Tuning a minibinder against phage protein p17

The target is putative protein p17 of Acyrthosiphon pisum secondary endosymbiont phage 1: MMVSKKKMGRPSKLTVSLEKAKAYLMGEYKTVGDVVPNIAGLACYLNISRSTIYEWSSSSNVEFSDIVEGILALQENKLLNSGLKGEFNPTITKLMLSKHGYADKQETELSGKAGGAIKTDNKISIEFIGIPQRESAN

The starting binder has 63 residues: DDNMTQLELGRLMLEIYSDNLEYMEYMYKKSGPSYEKRVKDLEILVKALKKFVKEEEEKEAAQ

Predicted starting complex, target first:
Amino acid sequence: MMVSKKKMGRPSKLTVSLEKAKAYLMGEYKTVGDVVPNIAGLACYLNISRSTIYEWSSSSNVEFSDIVEGILALQENKLLNSGLKGEFNPTITKLMLSKHGYADKQETELSGKAGGAIKTDNKISIEFIGIPQRESAN
Amino acid sequence: DDNMTQLELGRLMLEIYSDNLEYMEYMYKKSGPSYEKRVKDLEILVKALKKFVKEEEEKEAAQ
């Protein structure tokens, strides 16, 4: 029963968790030592189970699922940028790019010696998905 | 920071994308076919990451 908000002062666990989840995505993942935001890290930050995250995302909590989608997008952005700088295996980077809807059966050849040029052709697929990425500054 | 080895990064990515796959499988069951392609894409990525990690572990063992 979420609609009746009678000013009774105690926010629901979901309401408090939504604010914390937004903070986690927007930068608090760094302060707790996560290299990139991730679902397990969110669960730890909120002190809830991953199953609770799944239930909240699938029930009637579009805001919560949007936060999870933002985490996935930011992970991809950060990990793909590492691959584009040549810090990570090009074959895996190519596969990450292909999951944006370019993936097809050709990816069964991912052990090939992929060059960096291929991955740069697909970087356009990365965009900000509803995350107000308030810049990386504190 | 910084200078993660290829193996360390591969293991991190494997953990992260395996969690994503579980999430997407749950969403597929709950919300239906709109998640099917995302599940399939993550399955392929996770399999490739497992192979990559295994190969990197073999290289380290051969040193």
């Amino acid at each position: 029963m979420m609609v009746s908000k009678k000013k009774m002062g105690r926010p629901s666990k979901l309401t408090v968790s939504l604010e914390k989840a937004k903070a986690y995505l927007m930068g608090e993942y760094k302060t707790v030592g996560d290299v990139v935001p991730n679902i397990a890290g969110l669960a730890c930050y909120l002190n809830i189970s991953r199953s609770t995250i799944y239930e909240w995302s699938s029930s009637s909590n579009v805001e919560f699922s949007d936060i999870v989608e933002g985490i996935l997008a930011l992970q991809e952005n950060k990990l793909l940028n590492s691959g584009l700088k040549g810090e990570f295996n090009p074959t895996i980077t190519k596969l990450m790019l292909s999951k944006h809807g370019y993936a097809d059966k050709q990816e069964t050849e991912l052990s090939g010696k992929a060059g960096g040029a291929i991955k740069t052709d697909n970087k356009i697929s990365i965009e900000f998905i509803g995350i107000p990425q308030r810049e990386s500054a504190n | 920071d910084d200078n993660m080895t290829q193996l360390e990064l591969g293991r991190l990515m494997l953990e992260i994308y395996s969690d994503n796959l579980e999430y997407m499988e749950y969403m597929y069951k709950k919300s239906g076919p709109s998640y099917e392609k995302r599940v399939k894409d993550l399955e392929i990525l996770v399999k490739a990451l497992k192979k990559f990690v295994k190969e990197e572990e073999e290289k380290e063992a051969a040193q």

The site is mostly helical. Binder helix 1 runs from the target's F88 loop past L79 and Q75 to R50, Y54 and S58, while helix 2 lies against target I92, L95, M96 and K99. All structures and outcomes here come from computation, and none is measured. Each step makes one or more swaps in the parent, the best binder so far.

We begin with L9->Y/I16->R/L45->W. On helix 1, L9 touches target F88 and I16 touches target Q75; on helix 2, L45 meets target L95 and M96. True or false: this variant no longer binds as well as the parent?

Prediction: False; it binds about as well, and the parent stays. Y9 hydrogen-bonds to the backbone of target L79 and G83, R16 hydrogen-bonds to target N38, and W45 extends to target G101 and Y102. There seems to be room for larger side chains, with no net reward.

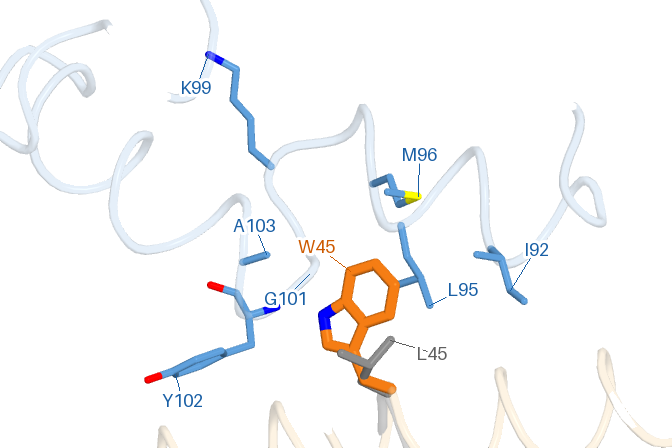
L45->W near target L95, M96, G101 and Y102, with the old side chain gray, the new one orange and target residues blue. The close-ups each come from a single predicted structure, whose polar contacts are dashed; the text counts only contacts that most of the models share.

Binder Y26, on helix 1, rests against target Y54, E55 and S58. On helix 2, R38 forms a salt bridge with target E69, and F52 covers target F88 and N89. Following Y26->K/R38->H/F52->T, how does the binder compare with the parent?

Prediction: It binds far worse and is dropped. K26 keeps only target Y54 and the salt bridge disappears, though T52 still reaches target F88 and N89 and adds I92. Losing two aromatic surfaces is a plausible cause, but no single swap can be blamed.

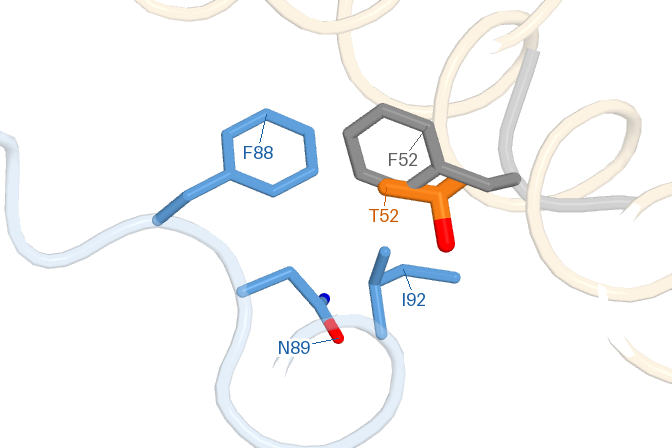
F52->T beside target F88, N89 and I92.

On helix 1, Y23 sits among target I39, Y54, S57 and V68. Where does the Y23->H variant land relative to the parent?

Prediction: Below it, so tyrosine stays. Of those partners, H23 retains only target Y54. The smaller, more polar ring probably fills this largely hydrophobic pocket poorly.

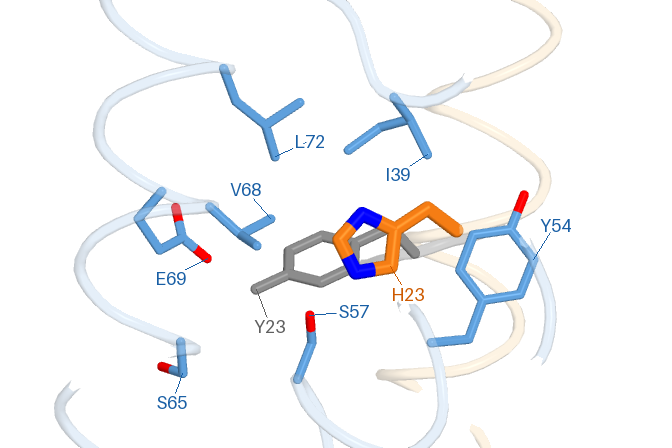
Y23->H among target I39, Y54, S57 and V68.

One turn earlier, binder D19 makes a salt bridge with target R50. Can you tell me whether D19->V is better, worse or the same for binding?

Prediction: Better, and it becomes the parent. V19 lies against target I39 and R50, and binder I16 picks up target N38. Nonpolar contact here appears to be worth more than a charge pair, which must pay to shed water.

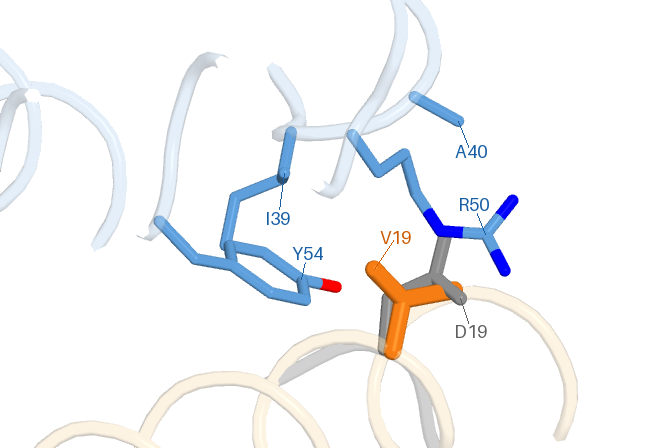
D19->V with target I39, A40, R50 and Y54.

Now take I16->V/Y23->F/S31->K, all on helix 1. I16 touches target N38 and Q75, Y23 occupies its pocket, now including target L72, and S31 has no lasting partner. If these were the only differences from the parent, would binding remain the same?

Prediction: No, it would increase, and all three swaps carry forward. V16 and F23 keep the same neighbours, while K31 touches target S58 and hydrogen-bonds to its backbone. The pocket may prefer a ring without a hydroxyl, but this step cannot divide the credit.

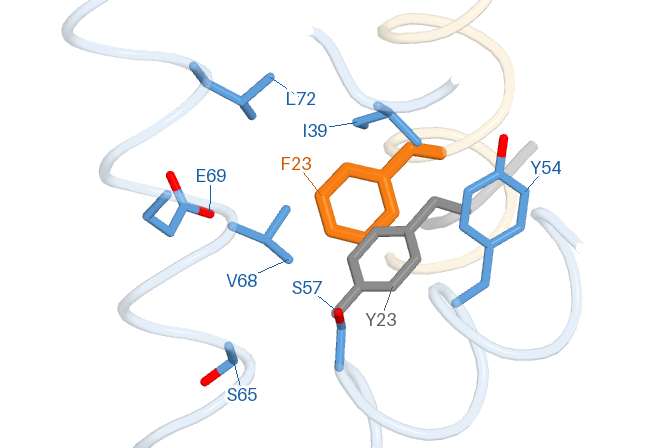
Y23->F among target I39, Y54, S57, V68 and L72.

Binder V16 lies against target N38 and Q75, F23 fills the pocket, and L45 meets target L95 and M96. Would you label V16->Y/F23->G/L45->S a gain, a loss or neutral for binding?

Prediction: A large loss, and the parent stands. The binder can no longer be placed reliably, so its contacts are unknown. Stripping hydrophobic side chains from both helices is a likely cause; glycine may also loosen helix 1, and the effect of Y16 cannot be separated.

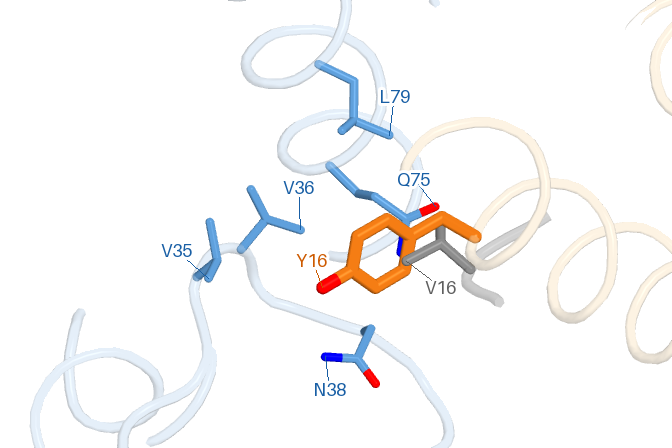
V16->Y with target V35, V36, N38, Q75 and L79.

On helix 2, L49 leans on target I92. True or false: with L49->F, the binder no longer binds as well as the parent?

Prediction: True, it binds less well, so leucine remains. F49 reaches target F88 and M96 as well as I92, so the contacts alone do not explain the loss. Perhaps the rigid ring crowds a space that leucine already fits.

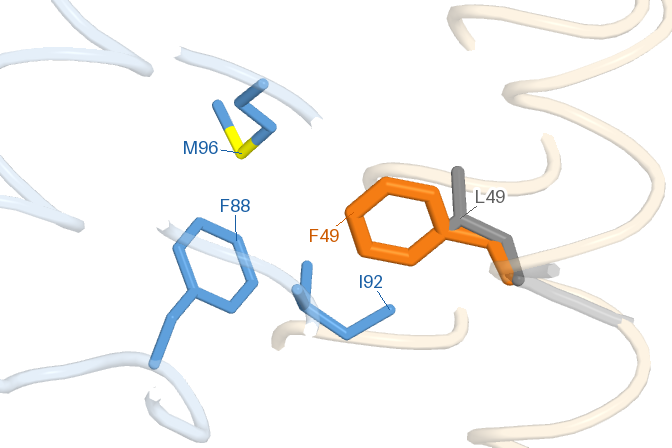
L49->F beside target F88, I92 and M96.

On helix 1, E22 forms a salt bridge with target R50 and a hydrogen bond with target Y54. Following E22->P, how does binding compare with the parent's?

Prediction: It is comparable, and the swap is not kept. P22 loses both bonds and only grazes target Y54, while binder V19 gains target A40. Since proline also tends to disturb helices, this tolerance suggests that those polar bonds add little.

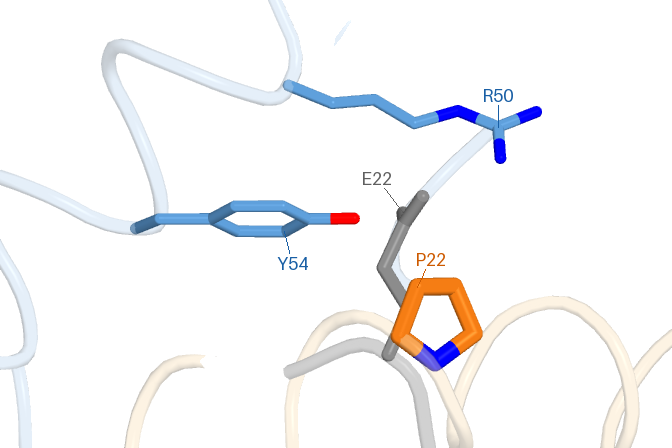
E22->P next to target R50 and Y54.

Back on helix 2, R38 pairs with target E69. Where does R38->V land relative to the parent?

Prediction: On par, so arginine stays. V38 gives up the salt bridge and just brushes target K99. The bridge looks dispensable, although new binder contacts with target N138 could mask a cost.

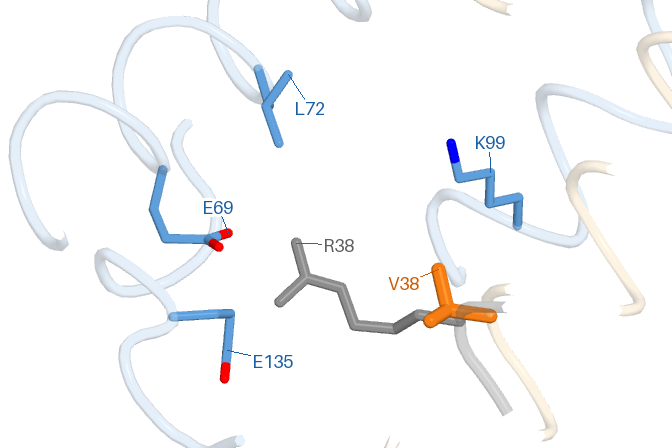
R38->V with target E69, L72, K99 and E135.

Binder L9, which touches target F88, now changes alone. Is L9->Y better, worse or the same as the parent for binding?

Prediction: About the same, and the parent is unchanged. Y9 keeps target F88, adds target S82 and again hydrogen-bonds to the backbone of target L79 and G83. These bonds may merely replace ones made with water.

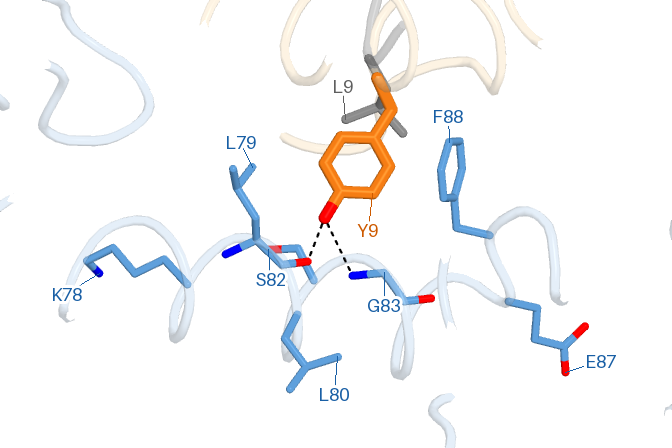
L9->Y among target L79, S82, G83 and F88.

In the middle of helix 1, N20 hydrogen-bonds to target Q75. If N20->D were the only difference from the parent, would binding remain the same?

Prediction: No, it would increase, giving us a new parent. D20 loses that bond and rests against target L72, while binder V19 loses touch with target R50. These contacts do not explain the gain, though the added negative charge might act at longer range.

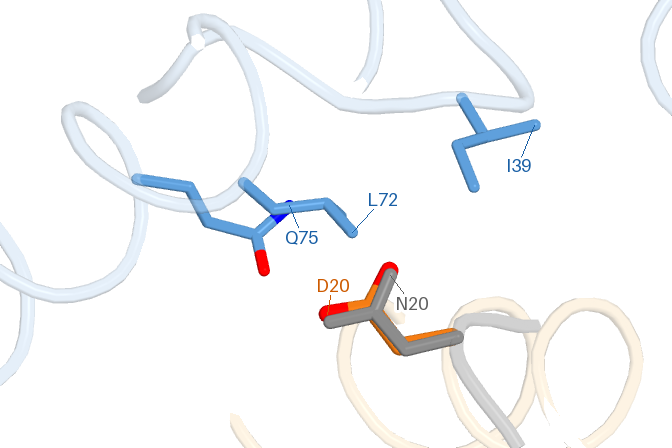
N20->D near target I39, L72 and Q75.

Near the end of helix 2, E60 has no consistent contact with the target. Is E60->A a gain, a loss or neutral for binding?

Prediction: Neutral, and it is not carried forward. A60 finds no partner either, so the position is probably too remote to matter.

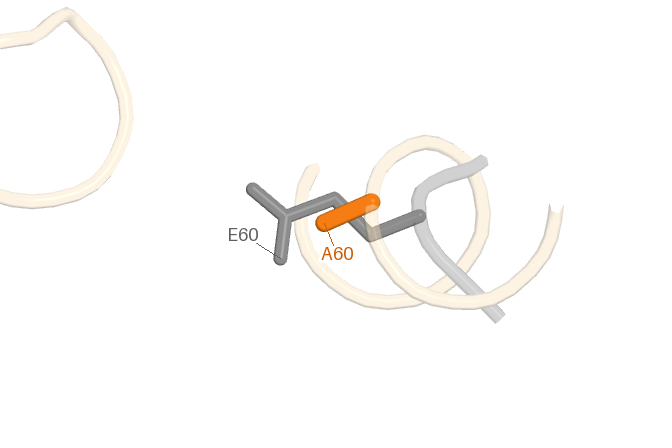
E60->A, with no target residue close enough to draw.

Also on helix 2, D41 lies against target K99. True or false: D41->W leaves the binder weaker than the parent?

Prediction: False; it binds about as well, and aspartate stays. W41 keeps target K99, spreads onto target L95 and M96, and hydrogen-bonds to the backbone of that leucine. Binder D20 loses target L72, so gains and losses may cancel.

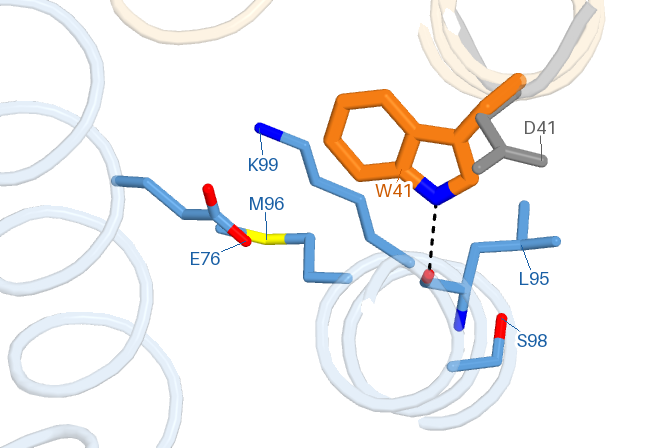
D41->W beside target L95, M96 and K99.

In the current parent, E22 still bonds to target R50 and Y54. Following E22->P in this background, how does the binder compare?

Prediction: It binds comparably, and glutamate is retained. Proline again makes only glancing contact with target Y54, while binder V19 gains target A40 and R50. That neighbouring contact may help offset the missing bonds.

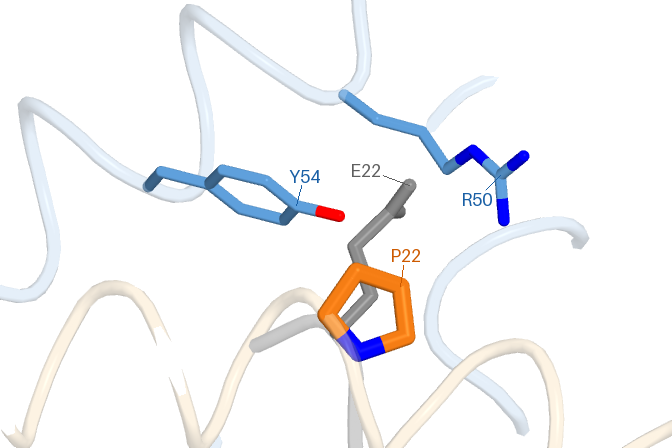
E22->P alongside target R50 and Y54.

At the end of helix 1, K31 touches target S58. Where does the reversal K31->S land relative to the parent?

Prediction: On par, and lysine stays. S31 has no stable target contact, yet little changes. This suggests that the earlier triple gain owes more to I16->V, Y23->F or both.

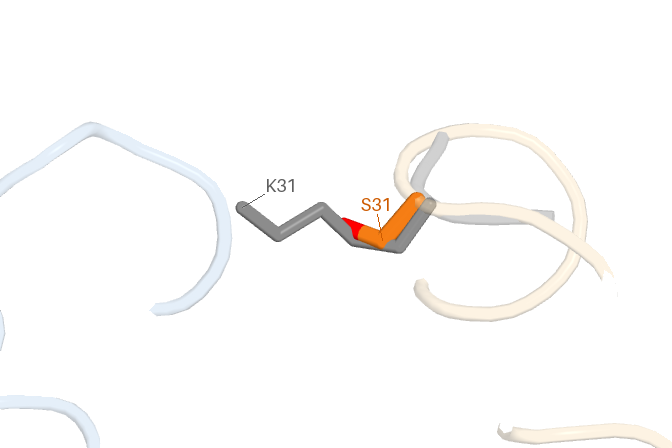
K31->S, with the old binder laid onto the new pose and no target residue near enough to draw.

Early in helix 1, Q6 touches target F88 and hydrogen-bonds to the backbone of target G86. Can you tell me whether Q6->E binds better, worse or the same?

Prediction: About the same, so glutamine remains. E6 keeps target F88 but loses the hydrogen bond, which apparently contributes little.

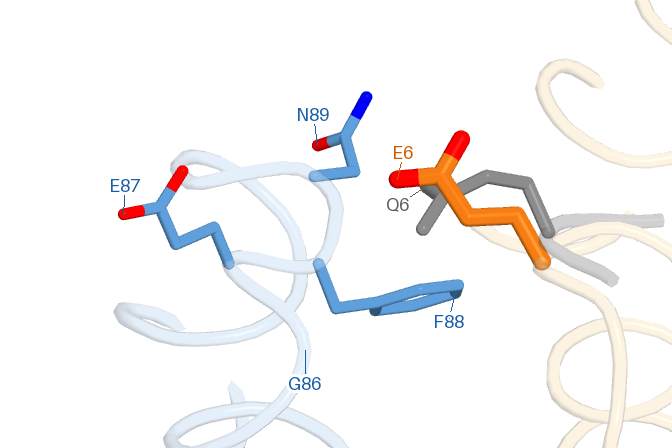
Q6->E beside target G86, E87, F88 and N89.

The best design overall carries I16->V/D19->V/N20->D/Y23->F/S31->K. Its interface is modelled with confidence, and it is predicted to bind far better than the start: DDNMTQLELGRLMLEVYSVDLEFMEYMYKKKGPSYEKRVKDLEILVKALKKFVKEEEEKEAAQ

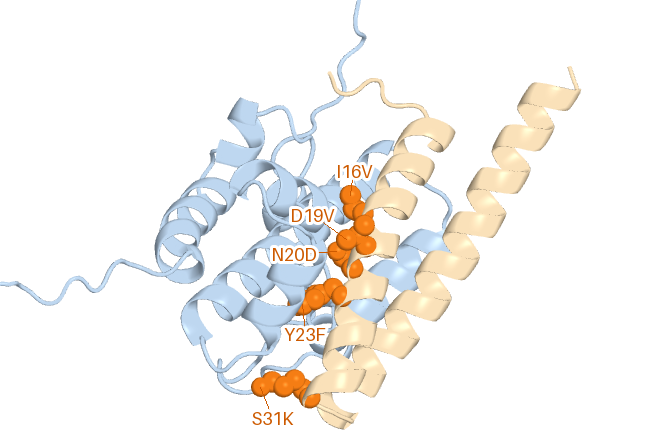
The final complex, with the target pale blue, the binder pale orange and side chains that differ from the start as orange spheres.

So what does this target want? The predictions favor a hydrophobic centre on helix 1: phenylalanine at 23 in the pocket of target I39, Y54, V68 and L72, and valine at 19 against target I39. They also favor aspartate at binder position 20, for unclear reasons, while valine at 16 shares its credit with F23. Around this centre, the best design keeps Y26 on target Y54 and uses M13, L45, L49 and F52 to cover target F88, I92, L95 and M96.

The predictions argue against histidine at binder position 23 and phenylalanine at 49. Combined swaps also warn against removing the rings at 26 and 52 together, or shrinking 23 and 45 together. Binder positions 6, 9, 22, 31, 38, 41 and 60 tolerate the single swaps tried, and extra hydrogen bonds at 9 or 41 bring no predicted benefit.